Substitutions in a minibinder against an archaeal exosome protein

A loop histidine, next to a phenylalanine, is the landmark of this site on an exosome protein from Euryarchaeota. The site continues across neighboring strands that mix aromatic and charged side chains. The binder has 70 residues and three helices.

Target: MNPFGIAWIQIETFSHATEDIEKVKSLLSKFFSFEVTYNINKTYGHFGNEINIVTVELSRNKEIKDFISNFISIIDKAHVLETLERRLDEDGILFVRMNKERVYNDDFTIDDNGDILISMKFVTYPKSREKVIENGKLLFSN

Starting binder: DEPEELERSVVRILDAVAQDPDPSAHLGAMSELARRLYRLQRRGLASRRLRSLYYELIFVSRDIERQQRQ

The predicted pose of the binder on its target:
Amino acid sequence: MNPFGIAWIQIETFSHATEDIEKVKSLLSKFFSFEVTYNINKTYGHFGNEINIVTVELSRNKEIKDFISNFISIIDKAHVLETLERRLDEDGILFVRMNKERVYNDDFTIDDNGDILISMKFVTYPKSREKVIENGKLLFSN
Amino acid sequence: DEPEELERSVVRILDAVAQDPDPSAHLGAMSELARRLYRLQRRGLASRRLRSLYYELIFVSRDIERQQRQ
Repeated sequence: MNPFGIAWIQIETFSHATEDIEKVKSLLSKFFSFEVTYNINKTYGHFGNEINIVTVELSRNKEIKDFISNFISIIDKAHVLETLERRLDEDGILFVRMNKERVYNDDFTIDDNGDILISMKFVTYPKSREKVIENGKLLFSN
Repeated sequence: DEPEELERSVVRILDAVAQDPDPSAHLGAMSELARRLYRLQRRGLASRRLRSLYYELIFVSRDIERQQRQ
């Protein structure tokens, strides 16, 4: 287990038919200091336009550690701390969203209506919401 | 929220936006539907179809907002 008590991290966004999927992958790469695997799930919208759901999943401790180190350096930690309990669901999953257009411009401001979804699963032994909240506070207090 | 009801609501609003010469009036309702779809997705209850509608709804909302700024 990594020092953060995080079992997995997922980042998901989409590429619309009018967008360049390689540019979408490039914007997601800004969250990683290492090479990642992009899972692309092709779907179609109501108007018949291709919508590719682009997902990166991390489950290896080294990748989680490296991701978190970078993530802490770019995110508004104070904002996360102020809203932490609201962002943690009953299963210990923390949710943060960002705006794809802003990330293209190296702006990692939290946008709760955003189209980039970042999820991370906190685990404790034994299971404890109070300890999950404590771990989240420790993570974003640094 | 029932997945089938959400799908119908999203389809209805996307169709309304496509036909409306002033689509910005729908932004509030679109935002509310997006929040409901997001919650369903977080619970693991969103089909591939609903996930595509969620992202399409966001894309269209962003397009409307860009047009307002021009």

All structures and binding effects here are model predictions, not experimental findings. Each variant is made from, and compared with, the baseline: the best design so far.

1. R62Q replaces a binder helix 3 arginine that salt-bridges to target D115 and hydrogen-bonds to the N113 backbone. Taken alone, the variant is predicted to bind far less tightly than the baseline. No reliable placement emerges. Glutamine is shorter and neutral, so losing the charge pair is a plausible cause.

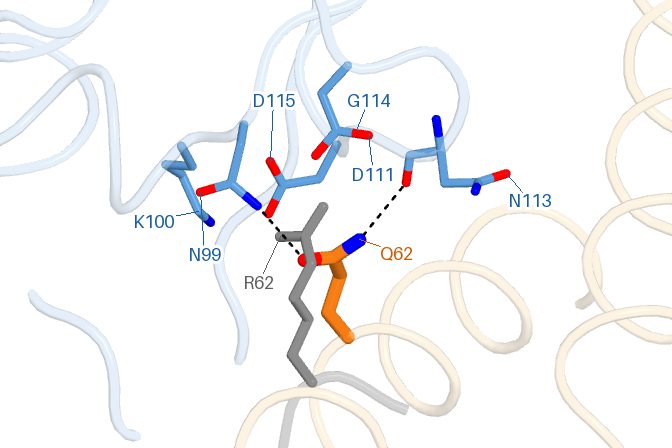
R62Q near target N113 and D115, with the old side chain gray, the new one orange and target residues blue. Dashes in these pictures mark polar contacts in a single prediction; the text goes by what most predictions agree on, which may be fewer bonds.

2. R42V changes a helix 2 arginine that rests against target F95. The result is a much looser binder in the model. Valine still meets F95, but neighboring contacts rearrange, and binder R62 loses its bond to target N113. Touching F95 seems insufficient; arginine's length or charge may matter.

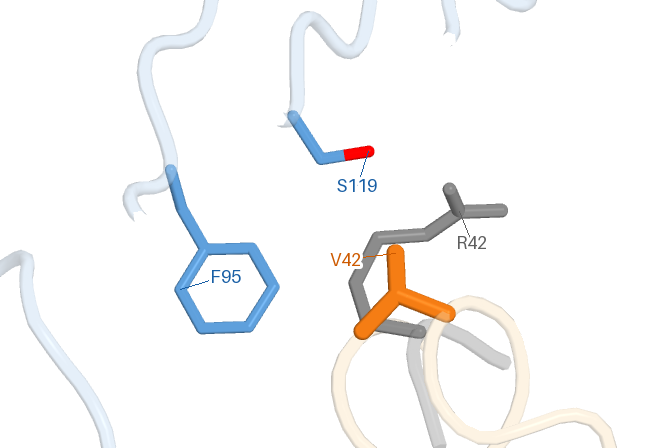
R42V near target F95 and S119, with the old binder laid onto the new pose.

3. L14I alters a helix 1 leucine lying against target H46 and F47. With this substitution, the complex is expected to be far less stable. The model cannot settle on a binding arrangement. Isoleucine is equally hydrophobic but branches nearer the backbone, which suggests that shape matters here.

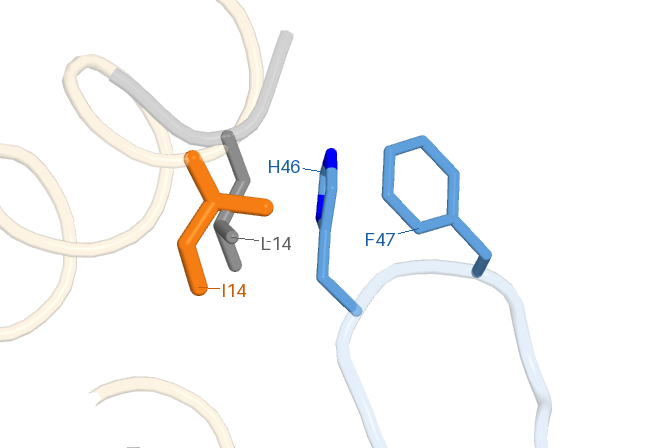
L14I beside target H46 and F47.

4. L53V shortens a helix 3 leucine that also contacts target H46. When it goes into the binder, predicted affinity falls sharply. The binder's position becomes uncertain. Valine may fail to reach the histidine, and it generally suits helices less well than leucine.

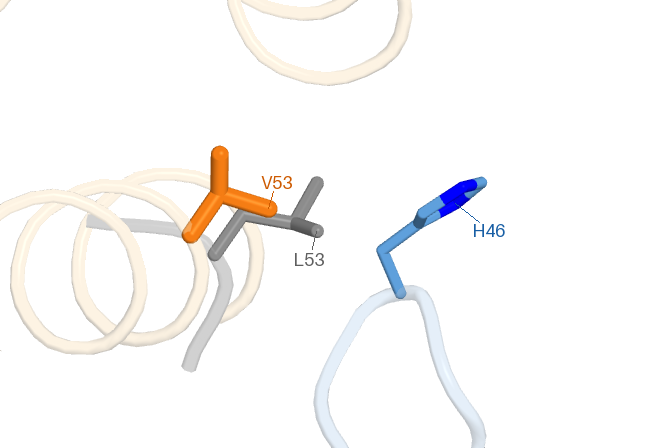
L53V beside target H46.

5. F59Y adds a hydroxyl to the helix 3 ring that sits against target F14, H16 and E19. With F59Y, computed affinity drops steeply. Tyrosine keeps F14 and H16 and hydrogen-bonds to target T18, but the E19 contact goes, as do the links from binder R48 to target N41 and binder R62 to target N113. Accommodating the hydroxyl may shift the helix.

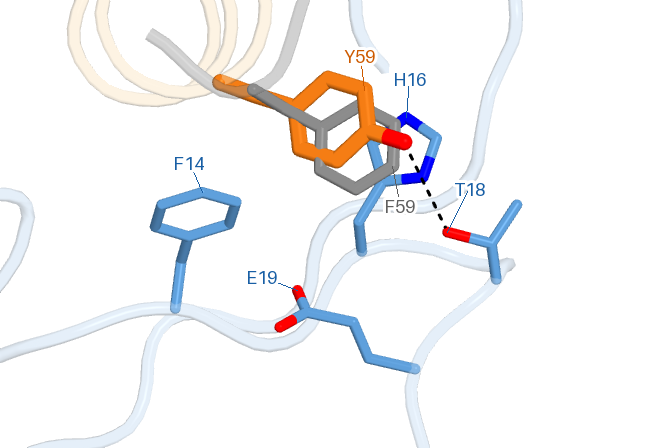
F59Y among target F14, H16, T18 and E19.

6. V11N puts an amide in place of a helix 1 valine touching target H46. The predicted outcome is a binder far looser than the baseline. Asparagine hydrogen-bonds to H46, yet binder L53 loses that histidine and binder Y55 loses target I53. The new side chain may crowd the loop and disturb nearby packing.

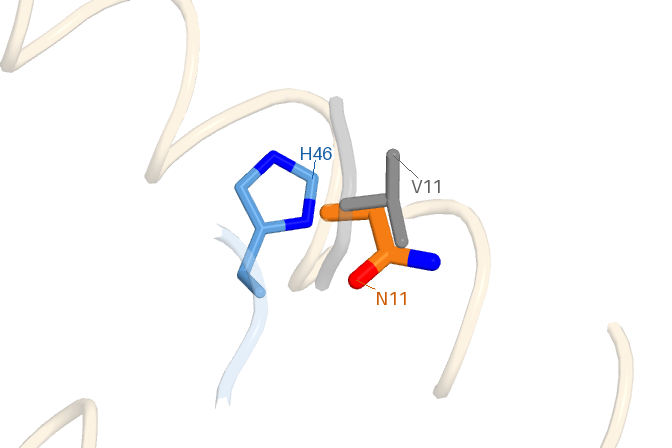
V11N beside target H46.

7. R42I returns to the binder arginine against target F95. On its own, this variant is predicted to bind less tightly than the baseline. Isoleucine keeps F95 and binder Y38 joins it there, while binder R48 loses its packing with target N41. The setback is milder than with valine, perhaps because isoleucine replaces more of arginine's long stem.

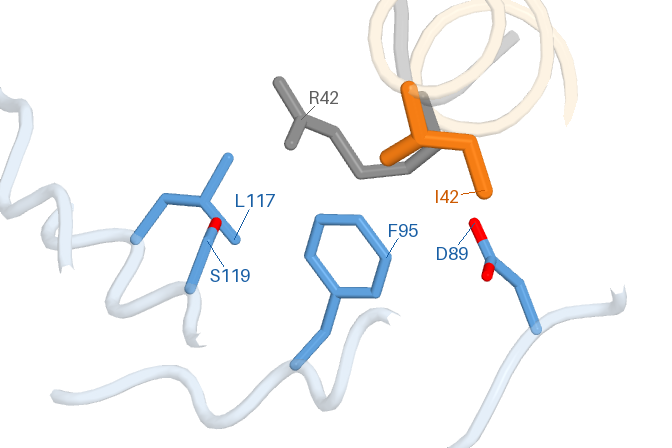
R42I near target D89, F95, L117 and S119.

8. L14H offers an imidazole ring where the binder's leucine meets target H46 and F47. This binder is modelled as much looser than the baseline. No dependable complex is obtained. Together with L14I, this suggests that the spot needs both leucine's nonpolar character and its shape.

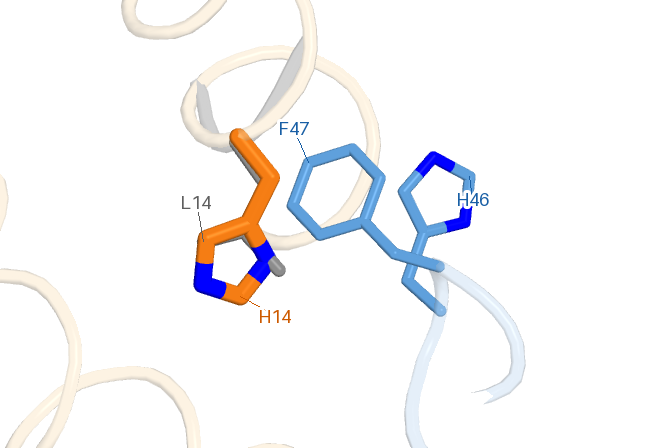
L14H near target H46 and F47, with the variant laid onto the earlier design's pose.

9. F59Q exchanges the binder ring against target F14, H16 and E19 for a flexible amide. Once the binder carries it, the predicted complex is far less stable. Its geometry is left unresolved. Since tyrosine also fares badly, this patch probably favors a flat, nonpolar ring without a polar tip.

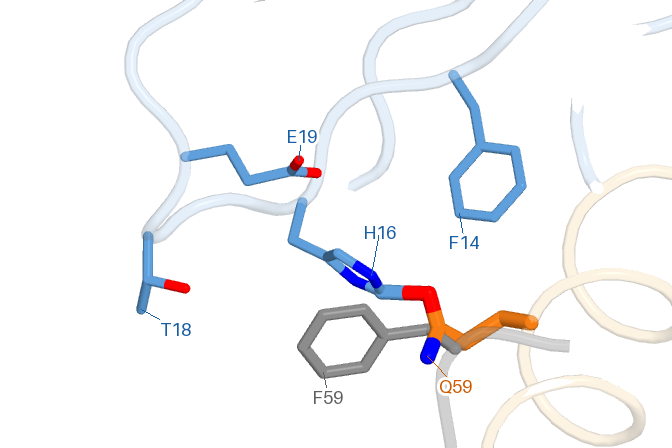
F59Q near target F14, H16, T18 and E19.

10. R42S places a small polar residue where the binder's arginine meets target F95. Putting it in lowers predicted affinity greatly. Serine still touches F95, and binder Q41 and Y55 pick up target L117 and T13, respectively. The contacts do not explain the loss, though every replacement tried here is shorter than arginine and uncharged.

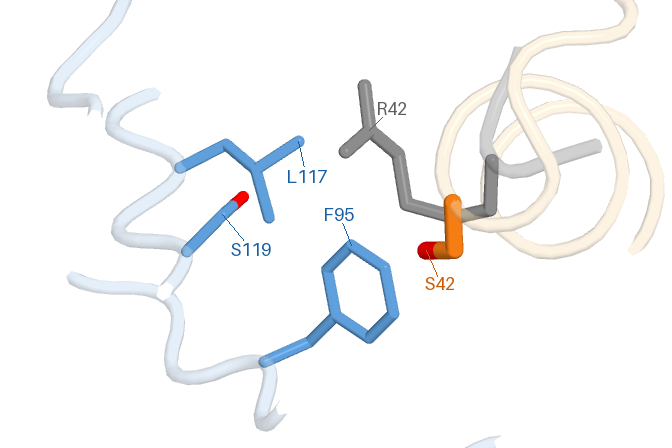
R42S near target F95, L117 and S119.

11. Y38I replaces a helix 2 tyrosine that leans on target R97 and L117. With Y38I, predicted affinity rises, and the variant becomes the baseline. Isoleucine contacts R97 and N113. Binder Q41 now hydrogen-bonds to R97, and binder Y54 to the backbone of target N113 and G114, although binder R48 and R62 lose their hydrogen bonds to N41 and N113. Removing the bulky ring may let its neighbors settle around R97.

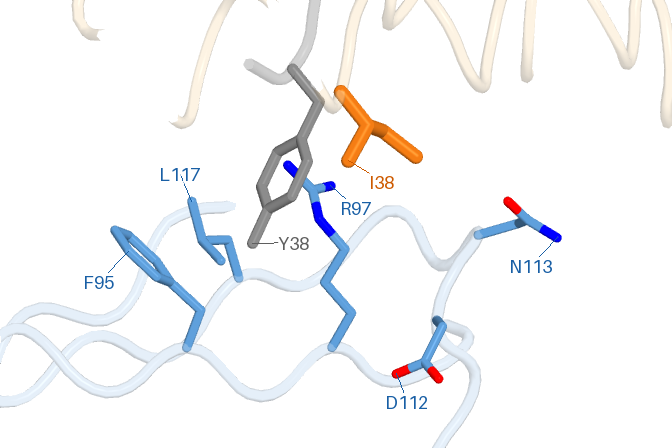
Y38I among target F95, R97, N113 and L117.

12. V11G removes the side chain of the binder valine touching target H46. The computed outcome is a tighter binder, so V11G is carried forward alongside Y38I. The glycine backbone hydrogen-bonds to H46. Binder E56 gains target I51 and binder Y54 packs against target R97, while a few contacts, including binder I38 with N113, lapse. Read with V11N, this suggests that the histidine benefits from room to approach the helix, despite glycine's usual cost to helix stability.

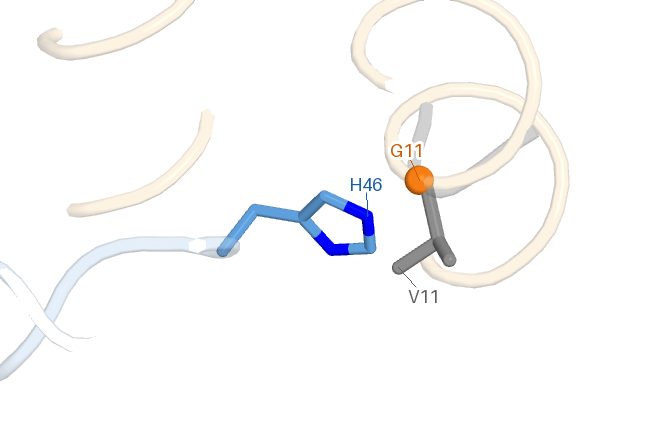
V11G beside target H46.

13. Q41D changes a helix 2 glutamine that, in this baseline, hydrogen-bonds to target R97 and touches L117. By itself, it is expected to weaken binding. Aspartate forms a salt bridge with R97 but gives up L117, and binder Y54 no longer packs against R97. The charge pair apparently does not repay the lost packing.

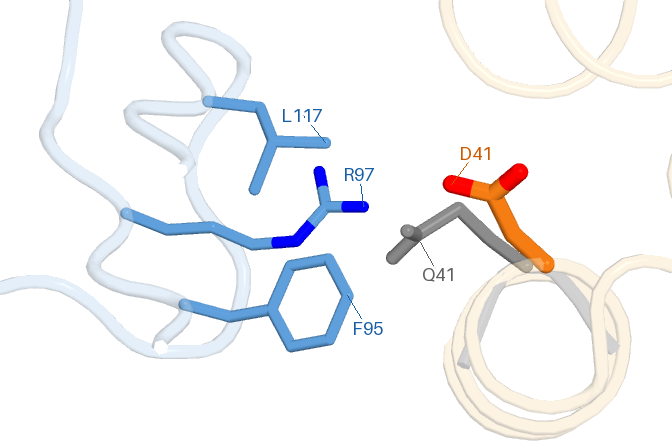
Q41D near target F95, R97 and L117.

14. I58M replaces a helix 3 isoleucine that rests against target D115. The resulting binder is predicted to be looser than the baseline. Methionine leaves D115 and only grazes N113, and binder Q41 loses target L117. The compact, branched side chain probably fills this space better than a flexible one.

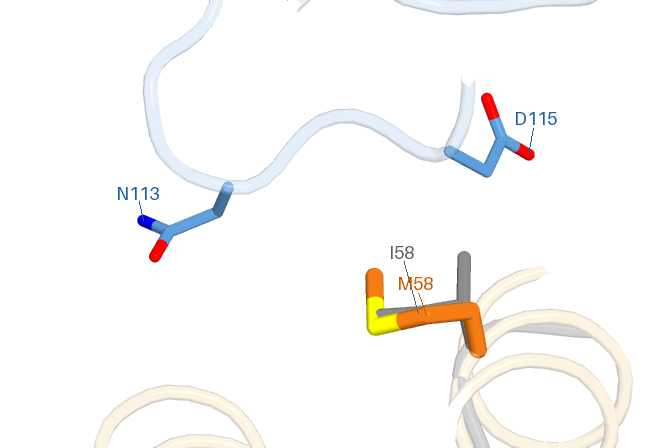
I58M near target N113 and D115.

15. A34I enlarges a helix 2 alanine that has no lasting contact with the target. With this substitution, the modelled complex is less stable. Isoleucine reaches target N113, but binder Y54 loses its hydrogen bond to that residue's backbone. The added bulk may nudge the loop away from a more useful partner.

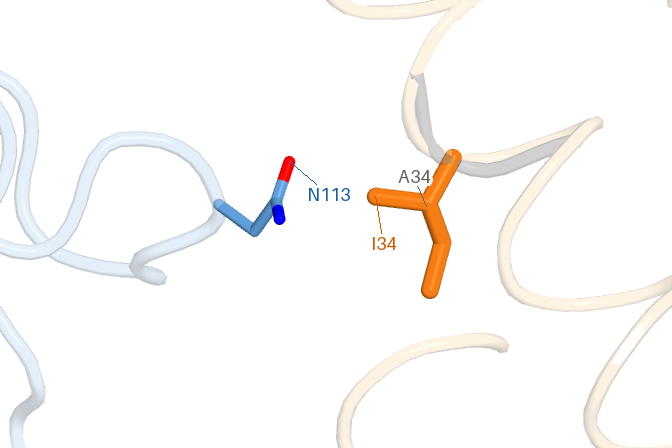
A34I beside target N113.

16. Q67A trims a glutamine near the end of helix 3 that makes no regular target contact. When it is introduced, predicted affinity holds about level, and the baseline is kept. Alanine stays clear of the target too, as fits a position outside the interface.

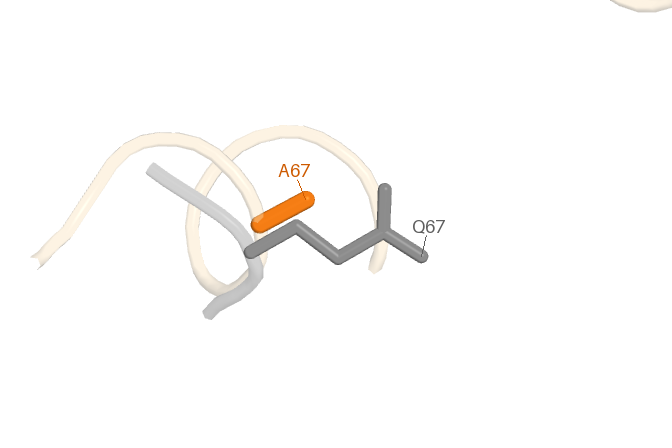
Q67A, with no target residue close enough to be drawn.

17. Y54M replaces the helix 3 tyrosine that packs against target R97 and hydrogen-bonds to it and to the N113 and G114 backbone. With Y54M, computed affinity falls. Methionine merely brushes R97. Binder R35 and I38 gain contact with N113, and binder Q41 bonds to target E12, without making up the difference. Tyrosine's ring and hydroxyl together seem to suit an arginine beside exposed backbone.

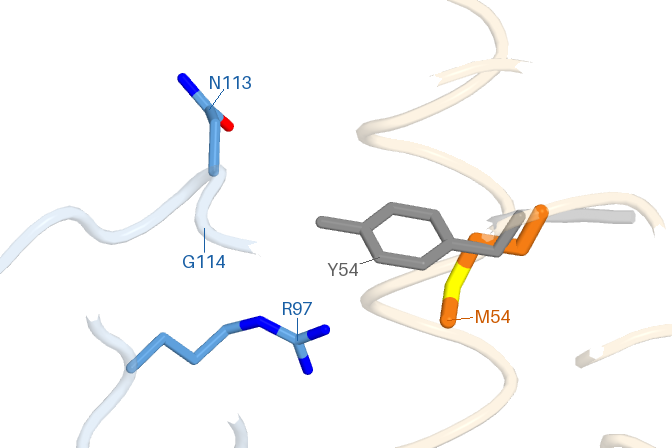
Y54M near target R97, N113 and G114.

The best design is variant 12, carrying Y38I and V11G. It is predicted to bind far better than the starting binder, with a confidently modelled interface.

Final binder: DEPEELERSVGRILDAVAQDPDPSAHLGAMSELARRLIRLQRRGLASRRLRSLYYELIFVSRDIERQQRQ

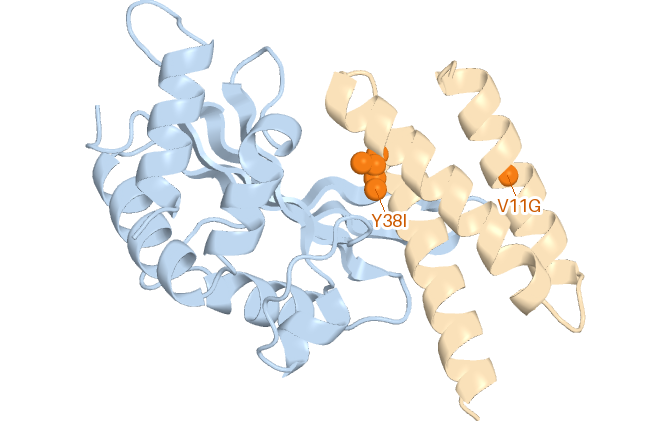
The final complex, with the target pale blue, the binder pale orange and the side chains that differ from the start as orange spheres.

At the target's H46 and F47 loop, the predictions favor a close fit: glycine at binder position 11 and leucine at 14 and 53. The target patch of F14, H16 and E19 prefers phenylalanine at binder 59. Around target R97, the favored binder residues are isoleucine at 38, glutamine at 41 and tyrosine at 54, with a small residue at 34 leaving the N113 loop accessible.

Target D115 is best served by binder R62 and I58. Binder 42 favors arginine, which in the final model lies against target F95 and hydrogen-bonds to the R86 backbone. Binder R51 and Y55 engage target E12, binder D15 and E56 bond to H46, and binder R66 pairs with E101, though none of these positions is tested. Binder 67 tolerates alanine.

The predictions argue against shortening or neutralizing the arginines at 42 and 62, swapping the leucines for β-branched residues, and adding bulk at 34. They also discourage trading established packing for a new hydrogen bond or salt bridge, as V11N, F59Y and Q41D do.